Refining a minibinder against a bacterial SCP domain

A histidine on a loop of the target, an SCP domain-containing protein from Bacillota, lies at the centre of this binding site. Beside it run an exposed strand edge and a loop rich in glycines and aromatic residues.

Target sequence: MLTIFRGILNVPDDSGTNTSVRDLTSDESYILKQVNIERTKAGLASLQIDYSLVQTARVKSRDMINHGYFGHQSPTVGSPFDQMKKADIIYHNAGENIAGNPSAAGAMASWMNSPGHRADILNPKFNRIGIRVVNGEPYGKMLTQQFIG

The starting minibinder, 84 residues long: MARFYLAASSRDEPSLREPRRKTVRVSEDDEERELEITVYDPAIAYDEDGRFVGYGYNAELPDGRRANIVVSLDGRALSIRFFR

The predicted pose of the binder on its target:
């Protein structure tokens, strides 16, 4: 299969404005690093960032803040799987972790302390991840991880 | 006035994500009342110190309003936040 990558021209990484899907904030970079540390400890391959998933994760985090709910099922975009399908994301396996927390470290600790959350982070069928942390009430930060493989 | 923090995974127990009836005790002016609500999408709830306190739910109240409600393990409503 010949995959023709469309150029990333006109999607600049301007560190002066945080509107680019390709820029990870320090919170997001921290979470990616910690996820891959945990995966390496478990004998798993590191996850690679997927910029389509960063975009869907951003939509999810903002959706929860804007509508005031906390859950995988969105009143507007449906499940994370519905969201990924609408965004033409191709996968065999998918998962999502979400957290409302004042810090990225607190969210990561909460995820690793729950078997279900840990099972997504340590799922050997995943190879790509999208992460978005959006500041906002009521928790301080709304955090979304989305995984595919 | 207490804050609670939430975490959830798409791999949490699937049967808990389906809508179900739940009776929650709500305290108003030192009077406890029971409220029967429809809850779904449970999340693990933590207090400000990171201690597990129970579960957060999305809920539909009897009057049709939707809210996120944190419920202690003994069934007491700790927080109610209505959807926008």
């Amino acid at each position: 299969m010949l995959t023709i990558f469309r150029g990333i021209l006109n999607v600049p990484d301007d560190s002066g404005t945080n509107t680019s899907v390709r820029d990870l904030t320090s919170d997001e970079s921290y979470i990616l690093k910690q996820v891959n540390i945990e995966r390496t400890k478990a004998g798993l391959a590191s996850l690679q960032i997927d910029y389509s998933l960063v975009q869907t994760a951003r939509v999810k985090s903002r959706d929860m803040i804007n509508h005031g709910y906390f859950g995988h099922q969105s009143p507007t975009v449906g499940s994370p799987f519905d969201q990924m399908k609408k965004a033409d994301i191709i996968y065999h396996n998918a998962g999502e972790n979400i957290a409302g927390n004042p810090s990225a470290a607190g969210a990561m600790a909460s995820w690793m302390n729950s078997p279900g959350h840990r099972a997504d982070i340590l799922n050997p069928k995943f190879n790509r991840i999208g992460i978005r942390v959006v500041n906002g009430e009521p928790y301080g930060k709304m955090l979304t991880q989305q995984f595919i493989g | 006035m207490a804050r609670f923090y939430l975490a959830a995974s798409s791999r949490d127990e699937p049967s808990l994500r389906e809508p179900r009836r739940k009776t929650v005790r709500v305290s108003e002016d030192d009077e406890e009342r029971e409220l029967e609500i429809t809850v779904y999408d449970p999340a693990i709830a933590y207090d400000e110190d990171g201690r597990f306190v129970g579960y957060g739910y999305n809920a539909e109240l009897p009057d049709g309003r939707r809210a996120n409600i944190v419920v202690s393990l003994d069934g007491r409503a700790l927080s109610i936040r209505f959807f926008r």

That histidine is the target's H72. The binder's first strand and the loop after it run past it, pairing backbone to backbone with target E96, I98 and G100. Each mutant carries one or more replacements in the binder and is compared with the parent, the best design so far. All structures and changes in binding come from prediction, and none has been measured.

The first mutant combines Y5→W and L6→M in the first strand, and computed binding goes up. Tryptophan keeps the tyrosine's packing against target N101 and P102, and its larger ring also reaches Y139. Methionine does what leucine did, resting on target F70 and Y139 while its backbone bonds to G100. The added aromatic contact is a plausible source of the gain, though the replacements are not tested separately. Both pass into the new parent.

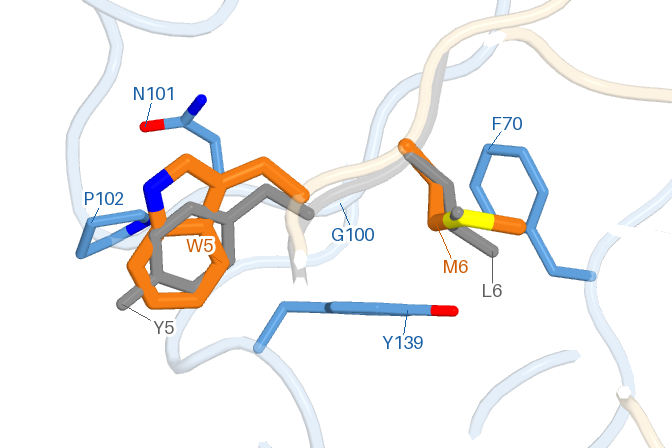
Y5→W and L6→M beside target F70, N101, P102 and Y139, with old side chains gray, new ones orange and target residues blue. The close-ups each come from a single predicted structure, whose polar contacts are dashed; the discussion ignores those that don't recur across predictions.

With A7→L, further along that strand, computed binding goes down sharply. Alanine only grazes the target, while leucine packs against its A99, S110, W111 and H117. However, binder S9 loses its hydrogen bonds to target N97 and D120, and binder W5 leaves Y139. The bigger side chain probably fills its space at the cost of shifting the whole strand. Alanine stays.

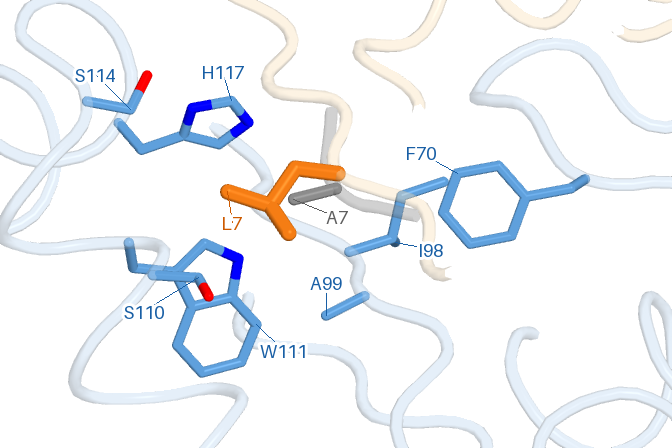
A7→L among target A99, S110, W111 and H117.

A43→L, in the fourth strand, also sends computed binding far down. Alanine's methyl group sits against target F70, and with leucine there is no reliable model of the complex. The likely reason is that the binder lies too close to this ring to admit a long, branched side chain.

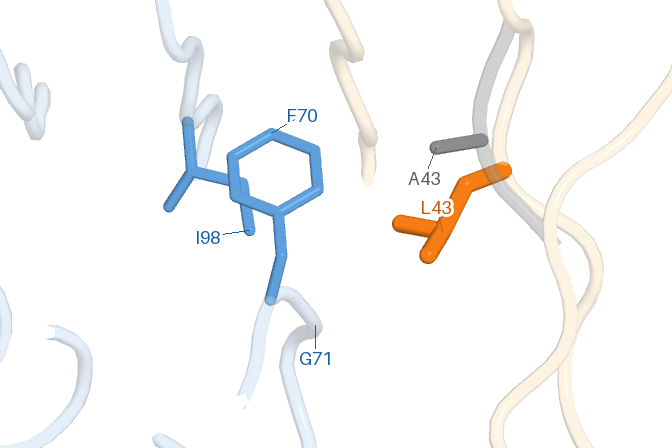
A43→L near target F70, G71 and I98.

The next mutant carries M6→Y, A8→Q and R11→S, and computed binding goes down a long way. In the parent, M6 rests on target F70 and Y139, A8 fits against H72 and I98, and R11, in the loop after the first strand, forms a salt bridge with D120. The mutant has no dependable placement. Crowding along the paired strand could be responsible, but so could the lost charge.

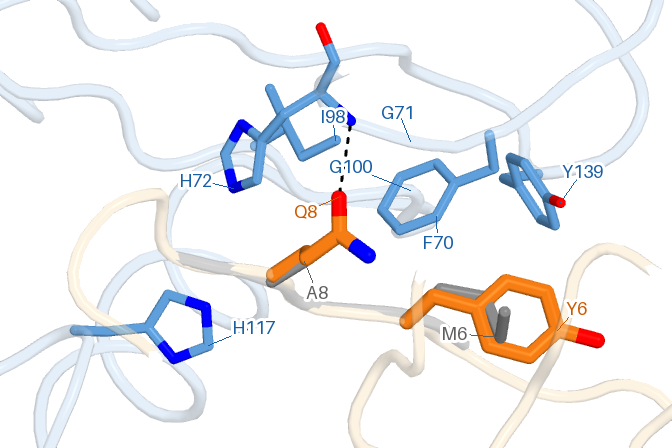
M6→Y and A8→Q near target F70, H72, I98 and Y139.

S9→Y, at the end of the first strand, makes computed binding go down steeply. Serine hydrogen-bonds to target N97, D120 and the backbone of G116, while its own backbone bonds to H72 and H117. No convincing bound arrangement emerges with tyrosine. It too has a hydroxyl, but on the far end of a ring that probably cannot fit this tight polar pocket.

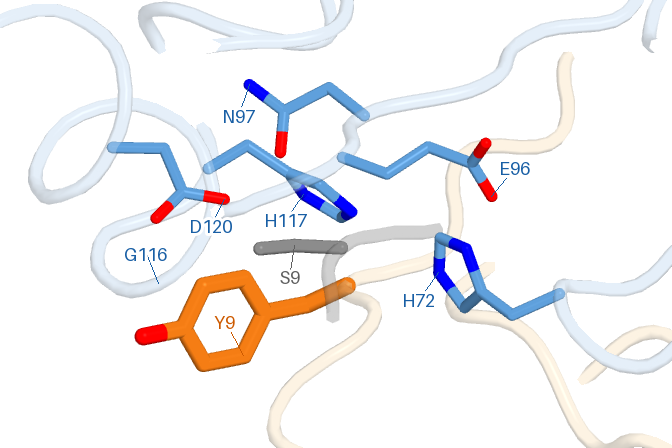
S9→Y amid target H72, N97, G116, H117 and D120.

When A7→Y, A43→L and F83→P come together, computed binding goes far down, and the complex cannot be modelled with confidence. Both alanines give way to bulky residues, and the binder's tail loses the ring that lay against target Y69. Since A43→L is so damaging alone, little can be learned about the other replacements.

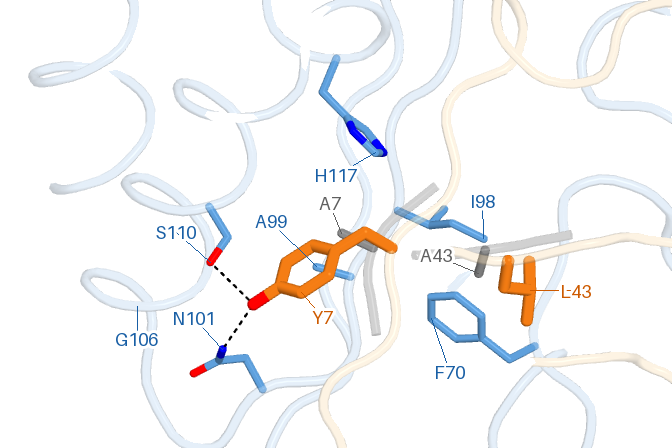
A7→Y and A43→L near target F70, I98, A99, S110 and H117.

For D41→N, in the loop before the fourth strand, computed binding goes up. Asparagine keeps the aspartate's hydrogen bonds to the backbone of target H72 and Q73, and its packing shifts from G71 and H72 to G71 and Q73. Binder A8 gains a backbone hydrogen bond to H72, and binder N68 bonds to the backbone of target G68 and F70, though binder R84 lets go of I65 and H67. A neutral amide, able to donate as well as accept hydrogen bonds, may suit this stretch of backbone better than a charged carboxylate. N41 joins the parent.

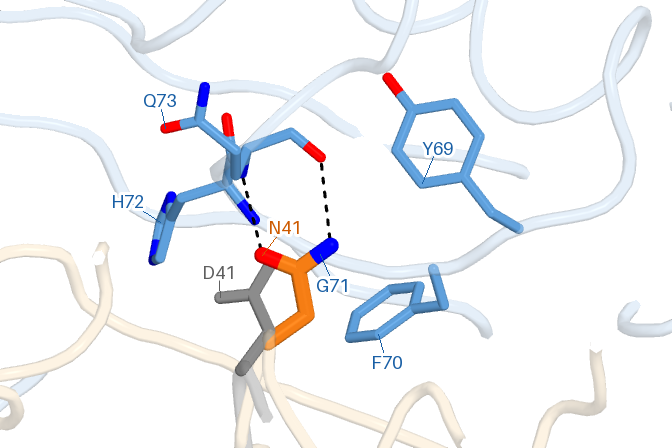
D41→N beside target G71, H72 and Q73.

R11→I leaves computed binding about level. In this parent, the arginine lies against target A119 and D120 without a salt bridge. Isoleucine touches G116 instead, and binder S10 picks up a hydrogen bond to D120. One modest contact seems to substitute for another, suggesting that the positive charge is dispensable here. The parent keeps R11.

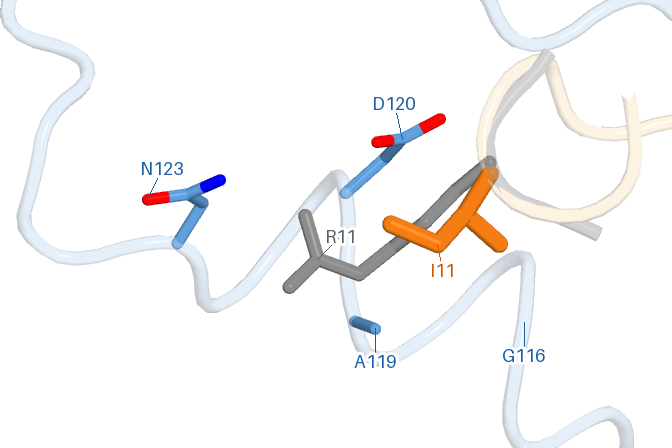
R11→I near target G116, A119 and D120.

Combining M6→L, L16→F and F82→P makes computed binding go up. The restored leucine has the same contacts as methionine, and position 82, in the seventh strand, has no lasting contact before or after. The visible difference is at loop position 16: leucine only brushes target H72, but phenylalanine settles among H72, Q73, S79, P80 and F81. Binder R17 also comes to rest on target Q73, and binder N68 on Y69. A flat ring suits a patch lined with other rings, so F16 is the likeliest contributor, although it is not tested alone. All three replacements are carried forward.

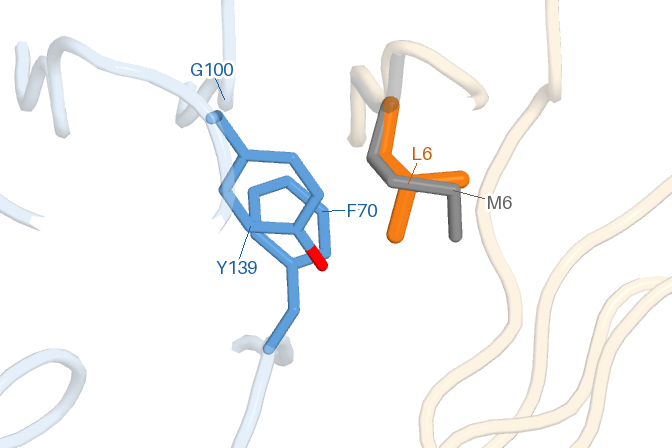
M6→L beside target F70, G100 and Y139.

With W5→N, S10→R and R11→Y, computed binding goes down heavily. The parent's W5 covers target N101, P102 and Y139, while S10, just past the first strand, sits between H72 and E96 and hydrogen-bonds to both. The mutant finds no trustworthy position on the target. It removes a broad ring and puts long side chains into a closely held loop, and either change could be costly.

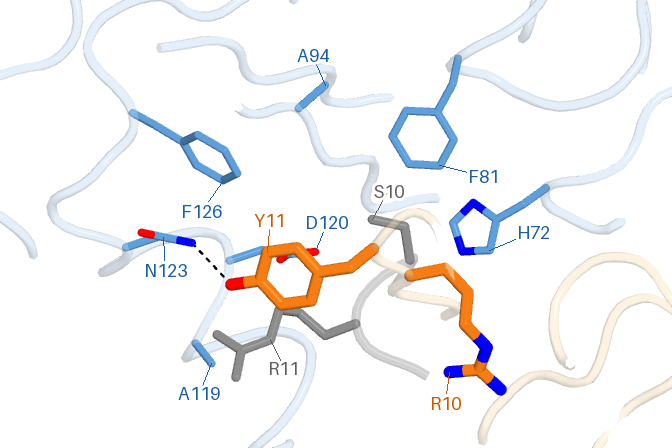
S10→R and R11→Y near target H72, F81, A119 and D120.

Computed binding goes down by a wide margin for S9→G, N41→K and I44→L. Glycine keeps the backbone bonds to target H72 and H117 but gives up serine's bonds to N97, G116 and D120. Lysine makes none of the asparagine's contacts with target G71 through Q73, while leucine, in the fourth strand, rests on H117 as isoleucine did. Binder A8 and S10 also lose some of their hold, and new contacts from binder D12 to target F81 and A94 do not compensate. The missing polar contacts at 9 and 41 probably explain the drop.

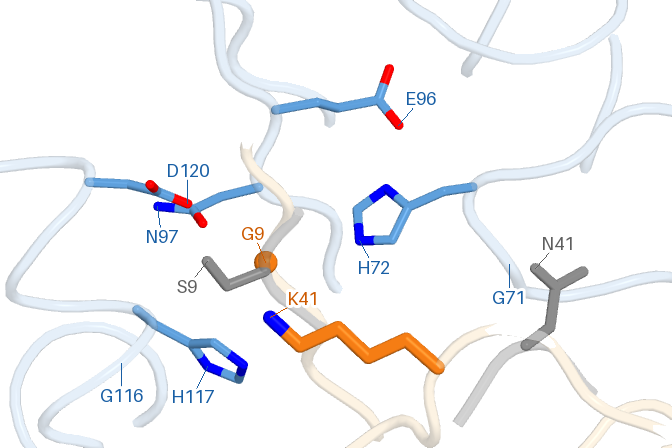
S9→G and N41→K near target G71, H72, N97, G116 and D120.

The pair F4→K and S10→L drives computed binding far down, with no credible complex to inspect. F4, just before the first strand, hardly touches target Y139, whereas S10 is held closely by H72 and E96. Leucine is larger than serine and lacks its hydroxyl, making it the stronger suspect, though F4 may matter to the binder's own fold.

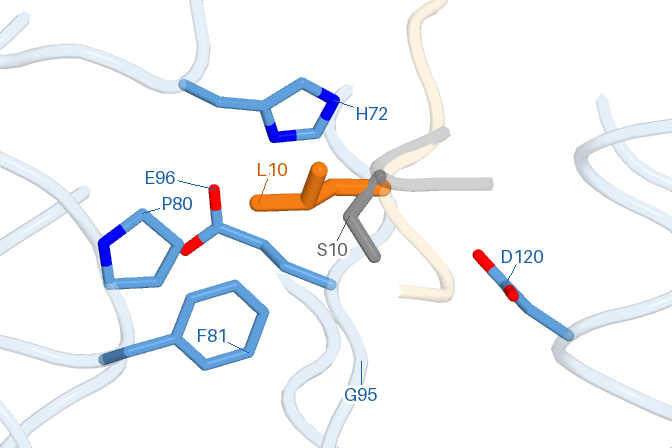
S10→L near target H72, P80, F81 and E96.

After N68→L, in the binder's sixth strand, computed binding goes down sharply. Asparagine hydrogen-bonds to the backbone of target G68 and F70 and lies against Y69; leucine only packs on F70. Further away, binder S10 loses its packing on target E96, and R11 on D120. As the two side chains are similar in size, the exposed target backbone appears to need the amide.

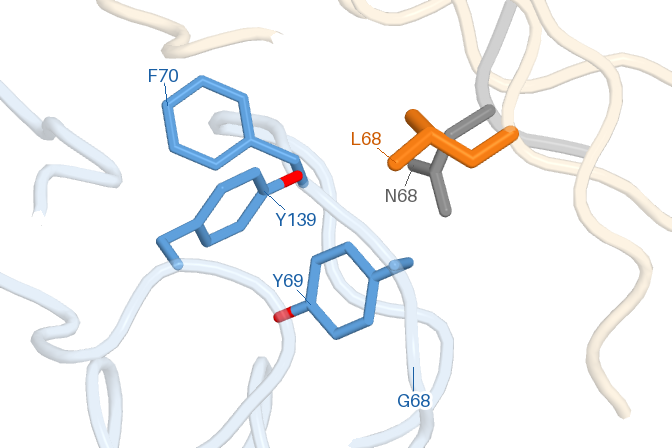
N68→L beside target G68, Y69 and F70.

L6→F with F16→P makes computed binding go down greatly. Phenylalanine at 6 preserves leucine's contacts with target F70, G100 and Y139. Proline at 16, however, leaves the whole patch around target H72, P80 and F81 uncovered. That points to the loss of F16 as the main cost, without proving F6 harmless.

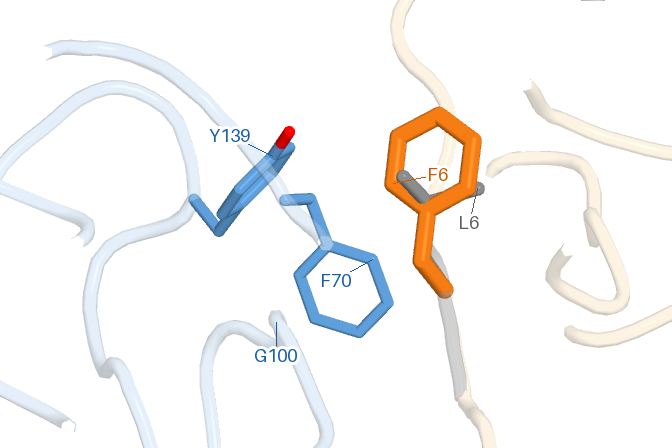
L6→F beside target F70, G100 and Y139.

Computed binding holds roughly steady with A43→S and R81→Q. Serine sits on target F70 just as alanine does, which fits the idea that small size is what counts at 43. In the seventh strand, glutamine drops the arginine's contact with target P138, apparently at little cost. Neither replacement is kept.

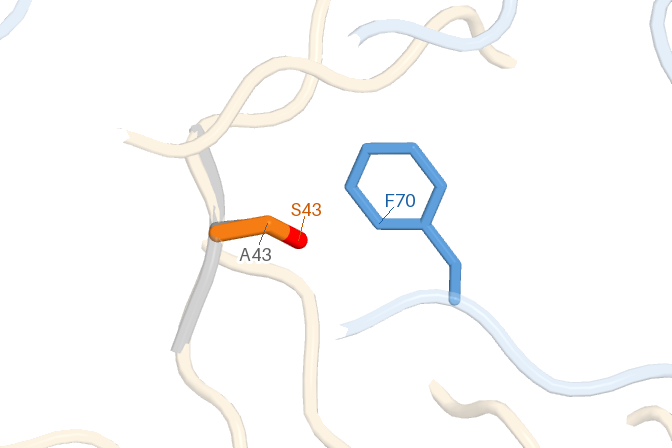
A43→S beside target F70.

A mutant with F4→M, W5→I and A43→V sees computed binding go far down, and its placement is uncertain. Isoleucine offers less surface than tryptophan to target P102 and Y139, and valine adds a branch next to F70. Either fits the earlier results, but their effects cannot be separated from each other or from that of F4→M.

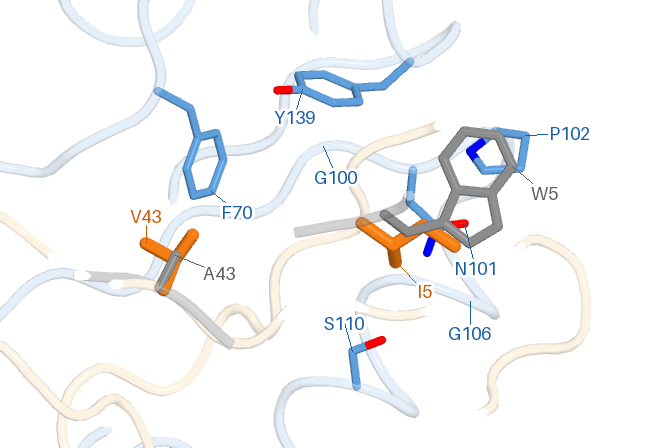
W5→I and A43→V, laid onto the parent's pose, near target F70, N101, P102 and Y139.

For L6→F, N41→E and R81→Y, computed binding goes down steeply, again without a reliable complex. F6 has already been seen to keep its contacts, and binder R81 only leans on target P138. Suspicion therefore falls on glutamate, which restores a negative charge at 41 and may be too long to reach the target's H72 and Q73 backbone as asparagine does.

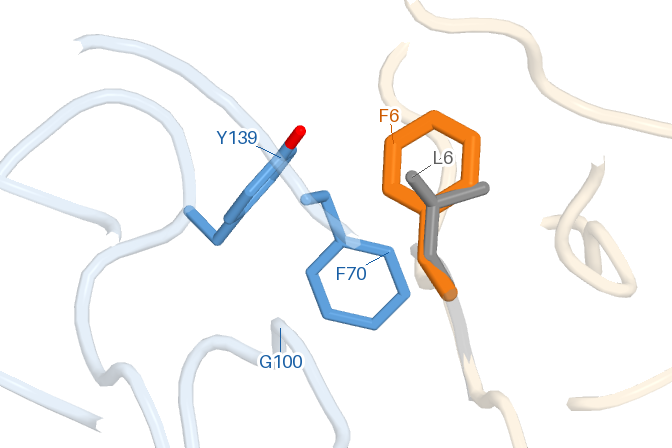
L6→F near target F70, G100 and Y139.

S10→P, F16→Y and N41→I together bring computed binding far down. All three positions border target H72 in the parent, and the mutant has no well-defined fit. Proline lacks both a backbone NH and serine's hydroxyl, isoleucine cannot make the amide's hydrogen bonds, and tyrosine adds a polar tip to a well-packed ring. Their individual shares are unknown.

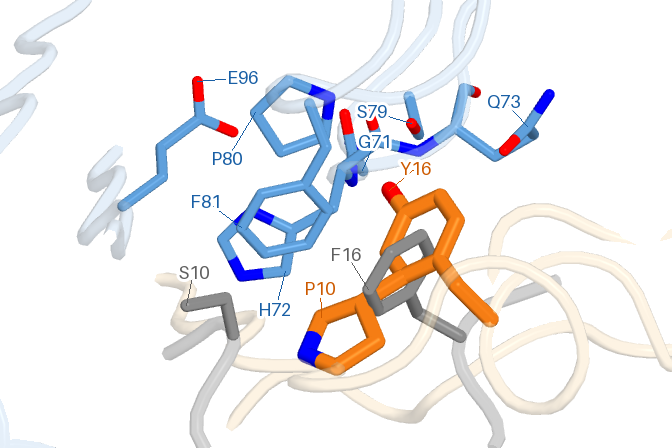
S10→P and F16→Y, laid onto the parent's pose, near target H72, P80, F81 and E96.

With L6→Q, A8→W and F83→I, computed binding goes down a great deal, and no convincing complex forms in the model. Glutamine puts a polar group against target F70 and Y139, tryptophan needs much more room than alanine has beside H72 and I98, and isoleucine replaces the ring lying on G68 and Y69. Any of these could contribute.

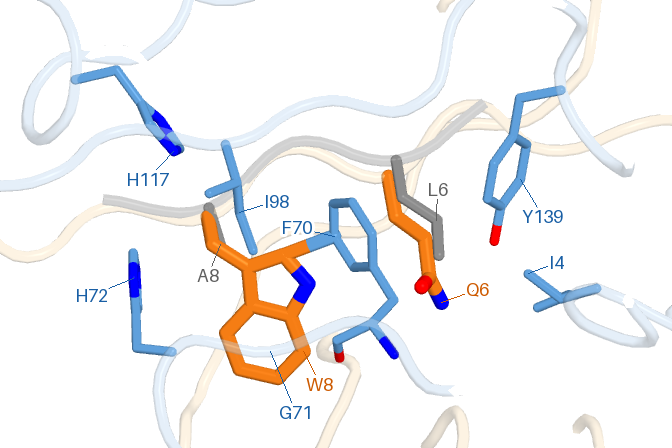
L6→Q and A8→W near target F70, H72, I98 and Y139.

The best design overall is the parent that carries Y5→W, L16→F, D41→N and F82→P, with position 6 back at its original leucine. Its computed binding is far above that of the start, and its interface is modelled with confidence.

Final sequence: MARFWLAASSRDEPSFREPRRKTVRVSEDDEERELEITVYNPAIAYDEDGRFVGYGYNAELPDGRRANIVVSLDGRALSIRPFR

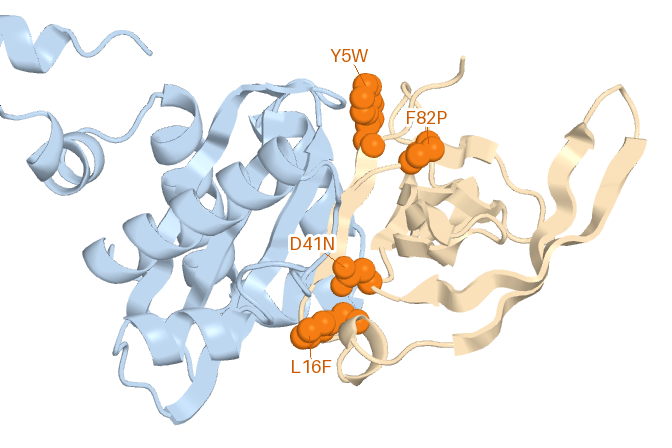
The final complex, with the target pale blue, the binder pale orange and side chains that differ from the start as orange spheres.

For this target, the predictions favor a binder whose residues 6 to 10 lie close along the strand edge from target E96 to G100. That calls for small side chains: alanine at 7, serine at 9 to bond with target N97, G116 and D120, and probably alanine at 8 and serine at 10, which are only replaced in combination. Position 43, against target F70, also needs to stay small, with alanine or serine.

Larger side chains are favored on either side of that stretch: tryptophan at 5 over target P102 and Y139, leucine or methionine at 6 against F70, and phenylalanine at 16 among H72, P80 and F81. The exposed backbone from target G68 to Q73 is best served by asparagines at binder positions 41 and 68. Positions 11 and 81 appear more forgiving. The predictions argue against bulk at 7, 9 or 43, charge at 41, stripping the ring from 16, and trading hydrogen bonds to the target's backbone for hydrophobic packing.